Side-chain preferences of a minibinder against ribosomal protein uL23

A phenylalanine at the end of a helix is the landmark of this site on uL23, a protein of the bacterial large ribosomal subunit. Two alanines precede it, a lysine follows it, and stretches from both ends of the chain lie nearby.

Target sequence: MKPASEIISRPILTEKASGLAETNKYVFEILPGADRAQVKTAIEAAFKVTVQKVNILIRKGKVRRSRLGGGAIYTESVSRRAIVTLKKGDVISLA

Starting minibinder, 65 residues: SRLERRIRRAARRGDIMSLMNALLNAVAGGDRDSLRLLERHFHEFARSNPSAAKHLENVRDLLAQ

Backbone model:
């Protein structure tokens, strides 16, 4: 079994992060093998915070057609996002 | 390692967000070599970036365990 060395692809840190931070919620894009427990454990250890819950959202890949209208159909990759809710008073320092 | 290469690249760019992401993955994988590298680079940025200073504290605590 290969060690789980990568579970989080990137944080979703936008100018809108202040609205989510007011509710103690942070969004991360996660890799397909990651689950709630892994995300929770990594965030708690890395940032010294308490995670109340992790909600996993799955973003559907877009269905695409070749530029020739009757051409092959393919689906872009599915992406997964974790919405992490912290204990009140806990924050993750952002860049 | 691949994670270490990402850390060095992010540090050259001053990309604290990418360093933070690497911290999460180093913790998840138990990668102490990457944690040591992150300590050095967060130290470089700590005076100019409060987030880097906070991450530095966290990394040092993890390394002390």
């Amino acid at each position: 079994m290969k060690p789980a060395s990568e579970i989080i692809s990137r944080p979703i840190l936008t100018e809108k992060a202040s609205g989510l931070a007011e509710t103690n919620k942070y969004v991360f894009e996660i890799l397909p093998g990651a689950d709630r427990a892994q995300v929770k454990t990594a965030i708690e250890a890395a940032f010294k915070v308490t995670v109340q819950k992790v909600n996993i959202l799955i973003r559907k890949g877009k269905v695409r057609r070749s530029r020739l209208g009757g051409g092959a159909i393919y689906t872009e990759s599915v992406s997964r996002r974790a919405i992490v809710t912290l204990k009140k008073g806990d924050v993750i320092s952002l860049a | 390692s691949r994670l270490e290469r990402r850390i060095r690249r992010a540090a050259r760019r001053g990309d604290i967000m990418s360093l933070m992401n690497a911290l999460l993955n180093a913790v998840a994988g138990g990668d102490r070599d990457s944690l040591r590298l992150l300590e050095r680079h967060f130290h470089e940025f700590a005076r100019s970036n409060p987030s880097a200073a906070k991450h530095l504290e966290n990394v040092r605590d993890l390394l002390a365990q």

All structures and binding effects here are computed predictions, and experiments might show something different.

The binder meets target Phe47 and its surroundings mainly through helices 2 and 4. Each mutant carries one substitution and is compared with the template, meaning the best design up to that point.

The substitution p.Ala28Gly removes a helix 2 methyl group that rests against target Ile7. The mutant is predicted to behave as a compromised binder. Glycine only grazes target Ala4 and Ile7, and both the thinner contact and its greater flexibility within a helix may contribute.

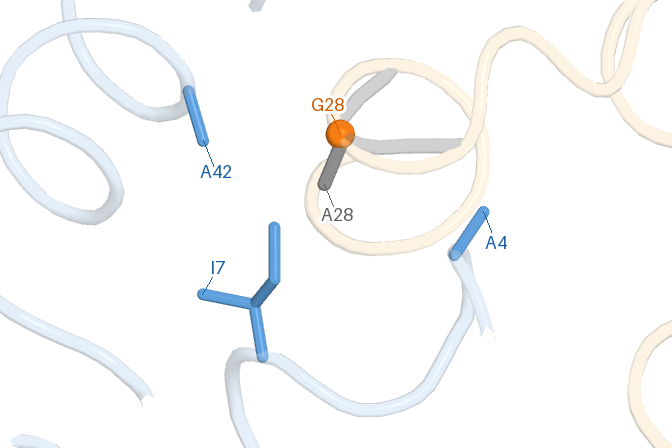
Binder p.Ala28Gly near target Ala4, Ile7 and Ala42, with the old side chain gray, the new one orange and target residues blue. The close-ups each come from a single predicted structure, whose polar contacts are dashed; the text follows the consensus of the predictions, so the two can differ.

In helix 4, p.Asp61Trp replaces an aspartate that lies against target Lys48 and forms a salt bridge with it. This leaves the predicted hold on the target far looser. No reliable binding arrangement emerges, plausibly because a bulky neutral ring cannot supply the charge that pairs with the lysine.

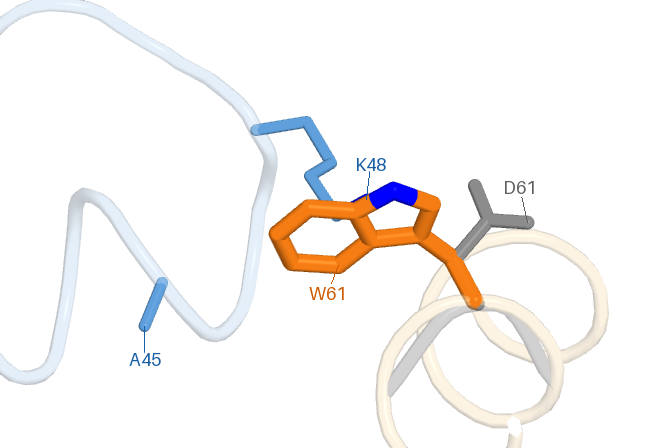
Binder p.Asp61Trp overlaid on the template pose, with target Ala45 and Lys48.

The p.Asn58Gln mutant lengthens a helix 4 residue that hydrogen-bonds to the backbone of target Ala46 and touches Phe47. Its modelled affinity is greatly diminished versus the template. The binder's placement becomes uncertain, which suggests that the amide has to sit at just the distance asparagine provides.

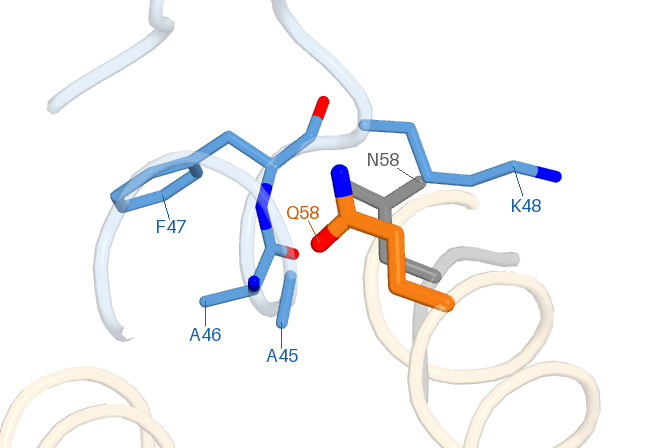
Binder p.Asn58Gln beside target Ala46, Phe47 and Lys48.

With p.Ser51Ala, helix 4 gives up a serine that hydrogen-bonds to the backbone of target Leu94 and contacts Ala95. The expected effect on affinity is beneficial, and Ala51 enters the template. The alanine settles against target Ser93, while binder Met20 gains contact with target Leu94. Closer nonpolar packing and alanine's preference for helices may outweigh the lost bond.

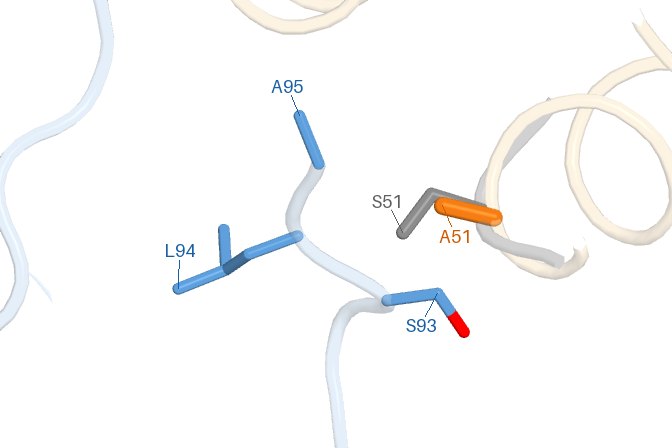
Binder p.Ser51Ala with target Ser93, Leu94 and Ala95.

Back in helix 2, p.Asn25Phe replaces an asparagine that touches target Glu6 and Ile8 and hydrogen-bonds to the backbone of Ile7 and Ile8. The mutant is modelled as a severely compromised binder. It has no dependable position on the target, probably because a phenyl ring needs more room and cannot satisfy those backbone groups.

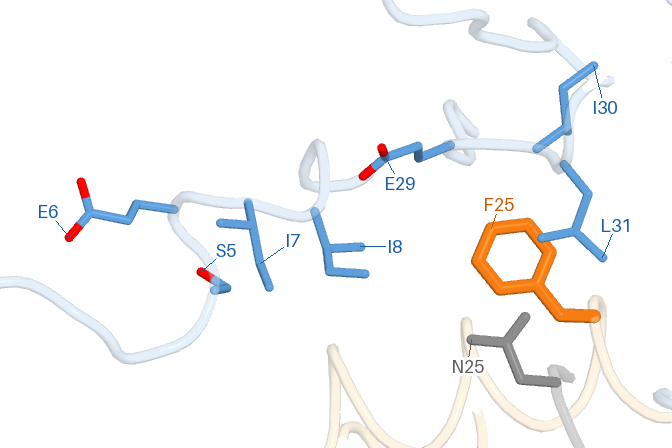
Binder p.Asn25Phe near target Glu6, Ile7, Ile8 and Glu29.

The substitution p.Asn58Gly strips away the side chain that reaches target Ala46 and Phe47. It leaves the computed grip much looser than the template's. The complex is poorly defined, and taken with the glutamine result, this points to a need for both the amide and its short reach.

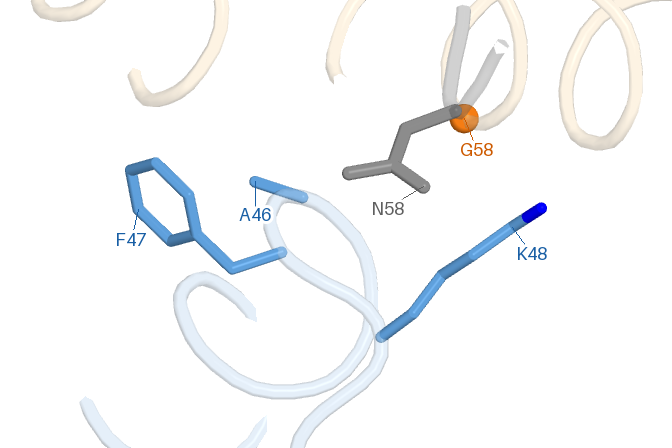
Binder p.Asn58Gly with target Ala46, Phe47 and Lys48.

Near the end of helix 4, p.Leu62Ile alters a leucine that only brushes target Ala45 and Ala46. Predicted affinity is sharply diminished. No trustworthy docking results, and such light contacts do not explain so large a loss. Branching next to the backbone might disturb the binder's own helix packing.

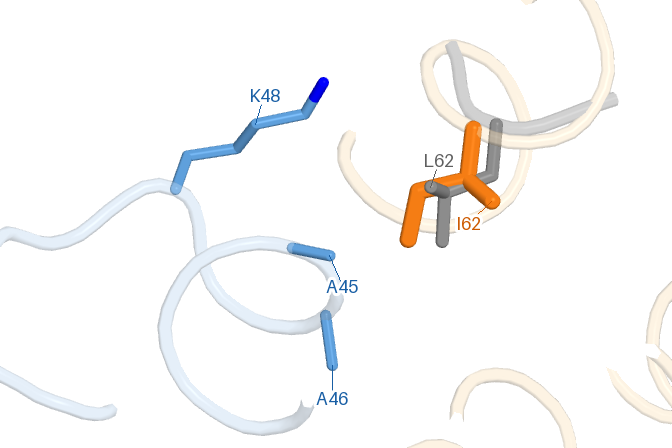
Binder p.Leu62Ile overlaid on the template pose, with target Ala45, Ala46 and Lys48.

The p.Val27Ala mutant trims a helix 2 valine that sits against target Ala46. The predicted effect on affinity is strongly detrimental. Alanine still touches that residue, and binder Leu24 now reaches it too, so the contacts alone do not account for the result. Valine may simply fill the space more completely.

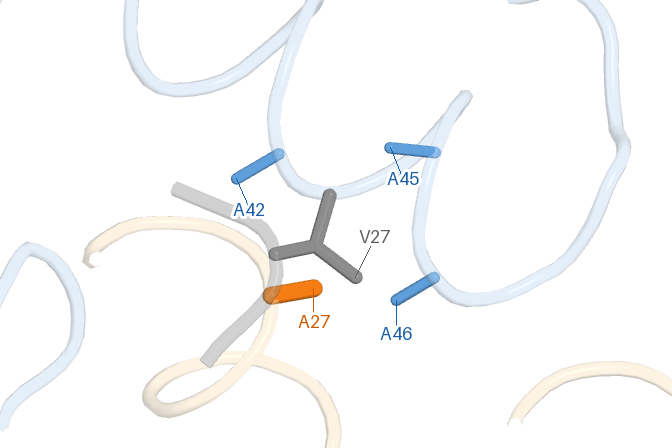
Binder p.Val27Ala facing target Ala42, Ala45 and Ala46.

In helix 4, p.His55Thr replaces a histidine that leans on target Phe47 and Ser93 and hydrogen-bonds to the Ser93 backbone. The mutant is predicted to behave as a much weaker binder. Threonine makes no lasting target contact, binder Ile16 and Met17 lose target Ala95, and binder Lys54 loses target Ser93. The histidine ring probably helps hold the target's C-terminal tail against the binder.

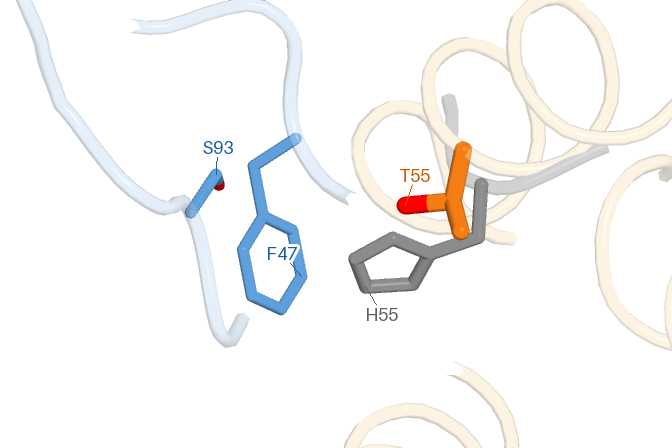
Binder p.His55Thr with target Phe47 and Ser93.

In helix 1, p.Arg2Lys exchanges one positive residue for another at a position with no persistent target contact. It leaves the predicted hold about as it was, and the template keeps Arg2. Lysine does not engage the target either, consistent with a conservative change outside the interface.

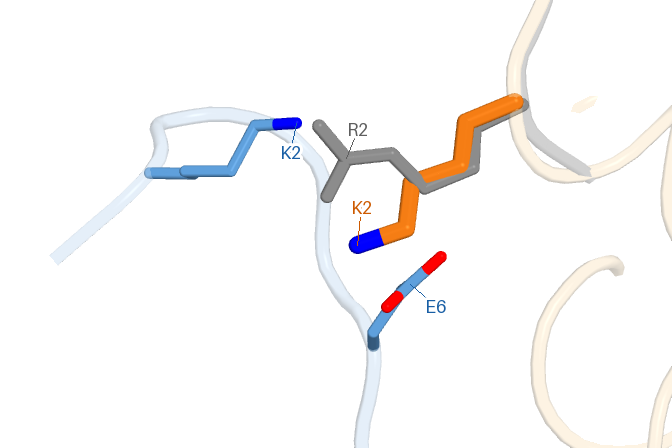
Binder p.Arg2Lys with target Lys2 and Glu6.

Next door, p.Leu3Ala shortens a leucine that also has no regular partner on the target. Computed affinity is roughly retained, and the template stays unchanged. Alanine likewise makes no steady contact, so bulk here appears to matter little for binding.

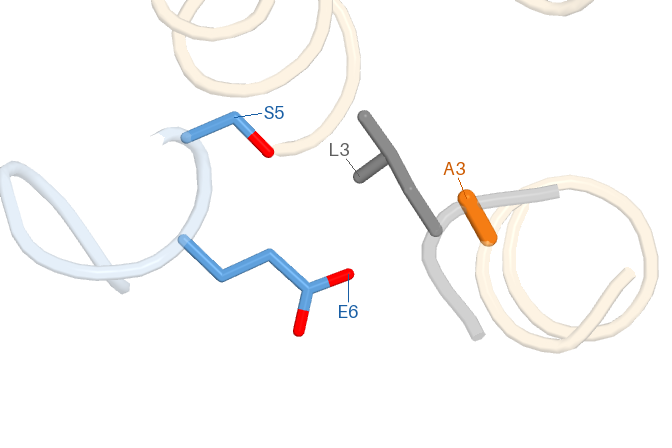
Binder p.Leu3Ala with target Ser5 and Glu6.

The substitution p.Lys54Asn puts a short neutral amide in place of a helix 4 lysine that lies along target Ser93. The expected effect on affinity is detrimental. The binder adopts a different pose, in which Asn54 touches target Ile58 and hydrogen-bonds to its backbone. That bond belongs to another arrangement, which apparently does not make up for leaving the original one.

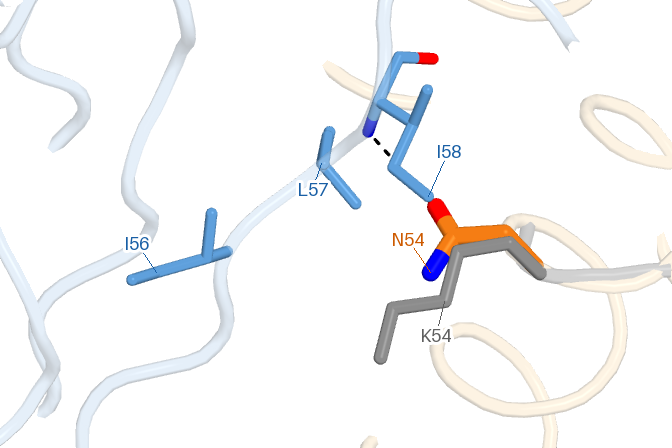
Binder p.Lys54Asn with target Ile56, Leu57 and Ile58, the template overlaid on the mutant's pose.

At the center of helix 2's binding face, p.Leu24Ile reshapes a leucine nestled among target Ile8, Phe28, Ala42, Ile43 and Phe47. The mutant is predicted to behave as an improved binder, and Ile24 is carried forward. Isoleucine contacts target Ile8, Phe28 and Phe47. With no new partner to explain the gain, a better match of shape to this hydrophobic patch is a reasonable guess.

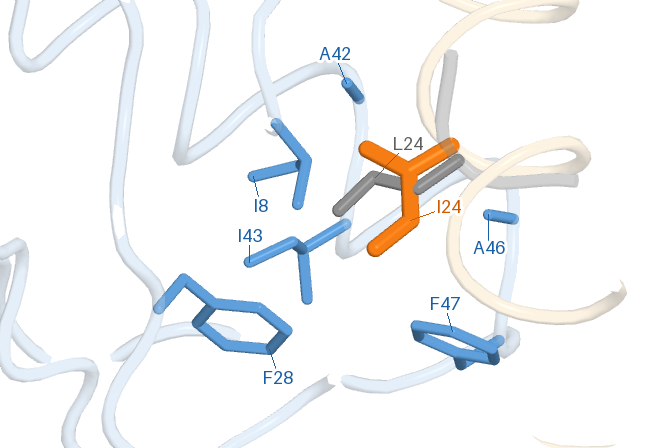
Binder p.Leu24Ile among target Ile8, Phe28, Ile43 and Phe47.

At the same position, p.Ile24Tyr brings a phenol ring to where isoleucine meets target Ile8, Phe28 and Phe47. This leaves the modelled hold far looser. The binder finds no convincing seat, presumably because a patch that accommodates leucine or isoleucine lacks room for a long ring with a polar tip.

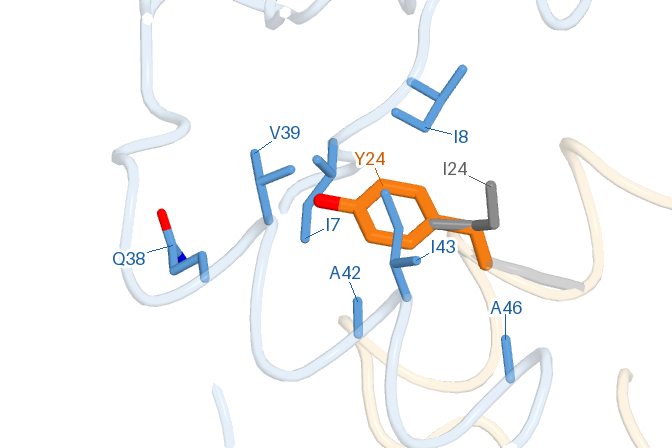
Binder p.Ile24Tyr overlaid on the template pose, with target Ile8, Val39, Ala42 and Ile43.

The p.Leu23Val mutant shortens the neighboring leucine, which contacts target Ala46. Its predicted affinity falls far below the template's. The bound arrangement is unresolved, but valine may be too short to reach the target helix, and it is also less favorable within the binder's own.

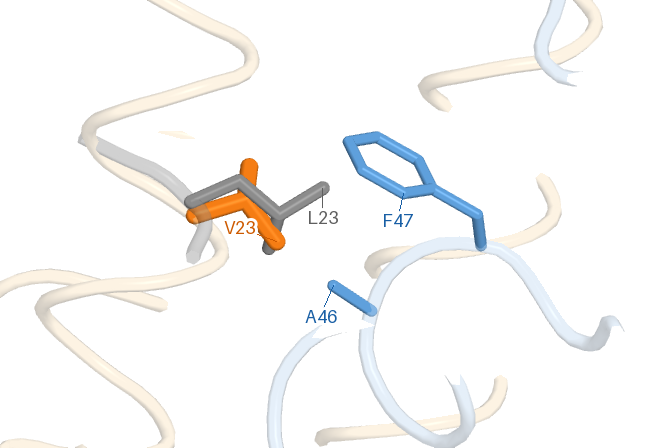
Binder p.Leu23Val overlaid on the template pose, with target Ala46 and Phe47.

One turn along, p.Val27Met sets a long flexible chain where valine meets target Ala46. The computed effect on affinity is severely detrimental. No well-defined complex results. Since alanine also does badly here, the gap against the target helix seems to suit a side chain of about valine's size.

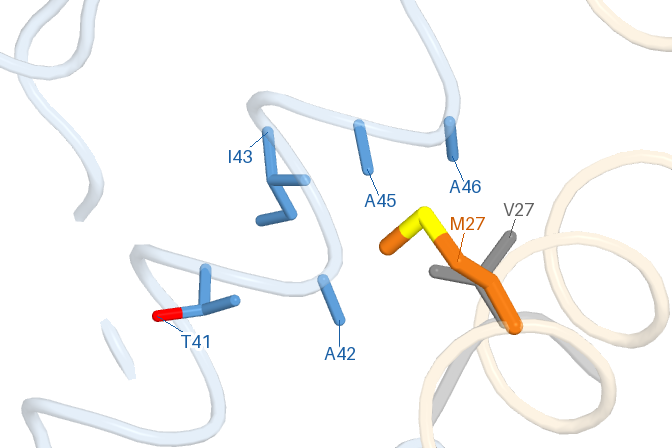
Binder p.Val27Met overlaid on the template pose, with target Ala42, Ala45 and Ala46.

With p.Asn25Tyr, a hydroxyl-bearing ring replaces the asparagine bonded to the backbone of target Ile7 and Ile8. The mutant is predicted to be a badly compromised binder. The pose shifts, with tyrosine hydrogen-bonding to the backbone of target Glu29 and touching Glu29, Ile30 and Leu31. Binder Met17, Asn21 and Ile24 lose target Ile12, Pro11 and Ile8, respectively. As with phenylalanine, a ring seems unable to stand in for the compact amide.

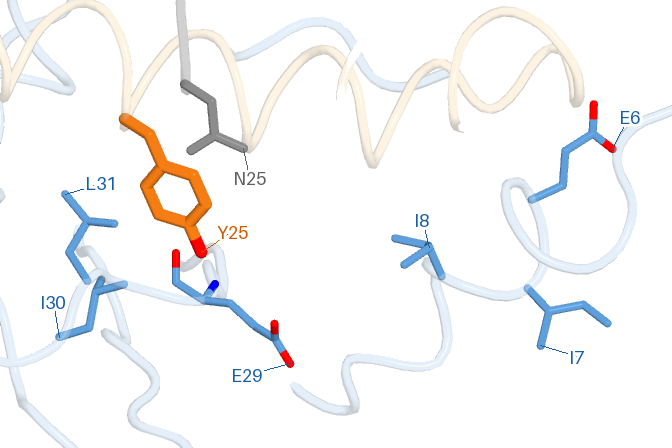
Binder p.Asn25Tyr with target Ile7, Ile8, Glu29, Ile30 and Leu31.

The substitution p.Asn21Val replaces a helix 2 asparagine that touches target Ile8 and Pro11 and hydrogen-bonds to the Arg10 backbone. It leaves the predicted hold tighter, and Val21 joins the template. Valine keeps both nonpolar partners without the bond. Binder Met17 trades target Ile12 for Pro11 and Leu13, and binder Ala51 gains target Ala95, although binder Met20 and Asn25 lose their packing against target Leu94 and Ile8, respectively. A compact hydrophobic group probably suits this surface better than an amide.

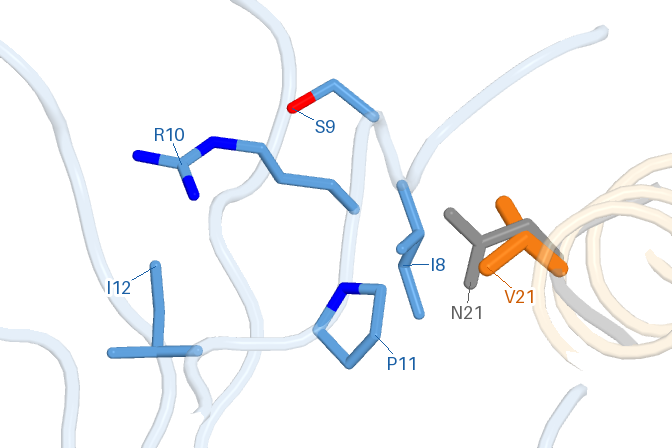
Binder p.Asn21Val beside target Ile8, Arg10 and Pro11.

The p.Val21Trp mutant enlarges that valine where it meets target Ile8 and Pro11. Expected affinity is greatly diminished versus the template. Tryptophan touches target Ile8 and bonds to its backbone but no longer contacts Pro11. Binder Met17 loses target Pro11 and Leu13, and binder Ala51 loses target Ala95. The large ring likely unsettles this packing, and new contacts from binder Met20 to target Leu94 and binder Asn58 to target Lys48 seem not to compensate.

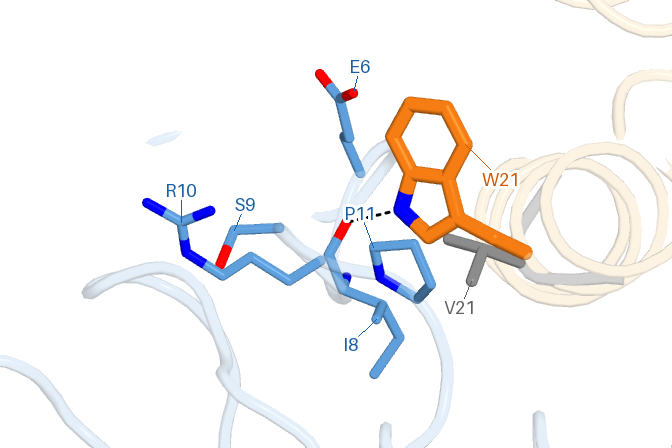
Binder p.Val21Trp with target Ile8, Ser9, Arg10 and Pro11.

The best design of the series combines p.Ser51Ala, p.Leu24Ile and p.Asn21Val. It is predicted to bind far better than the starting design, and its interface is modelled with confidence.

Final sequence: SRLERRIRRAARRGDIMSLMVALINAVAGGDRDSLRLLERHFHEFARSNPAAAKHLENVRDLLAQ

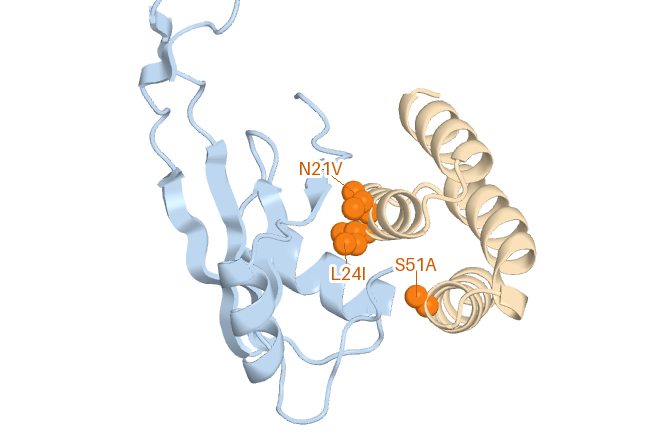
The whole final complex, with the target pale blue, the binder pale orange and the side chains that differ from the start as orange spheres.

The predictions favor a closely sized hydrophobic face on binder helix 2. Ile24 sits among target Ile7, Ile8, Phe28, Ile43 and Phe47, with binder Met20 also against Phe47. Binder Val21 and Met17 cover the region around target Pro11, binder Leu23 and Val27 meet target Ala46, and binder Ala28 meets target Ile7. On helix 4, alanine is preferred to serine at position 51, beside the target's tail.

Around that face, the predictions favor specific polar partners: binder Asn25 for the backbone of target Ile7 and Ile8, binder His55 for that of target Ser93, binder Asn58 for that of target Ala46, and binder Asp61 for the charge of target Lys48. A hydrogen bond is not always worth keeping, however, as binder positions 21 and 51 suggest. Binder Lys54 and Leu62 are preferred to the replacements tried, while positions 2 and 3 tolerate theirs. The changes to avoid in the binder, by these predictions, are aromatic rings at 21, 24, 25 and 61, smaller residues at 23, 28 and 55, and either lengthening or shortening at 27 and 58.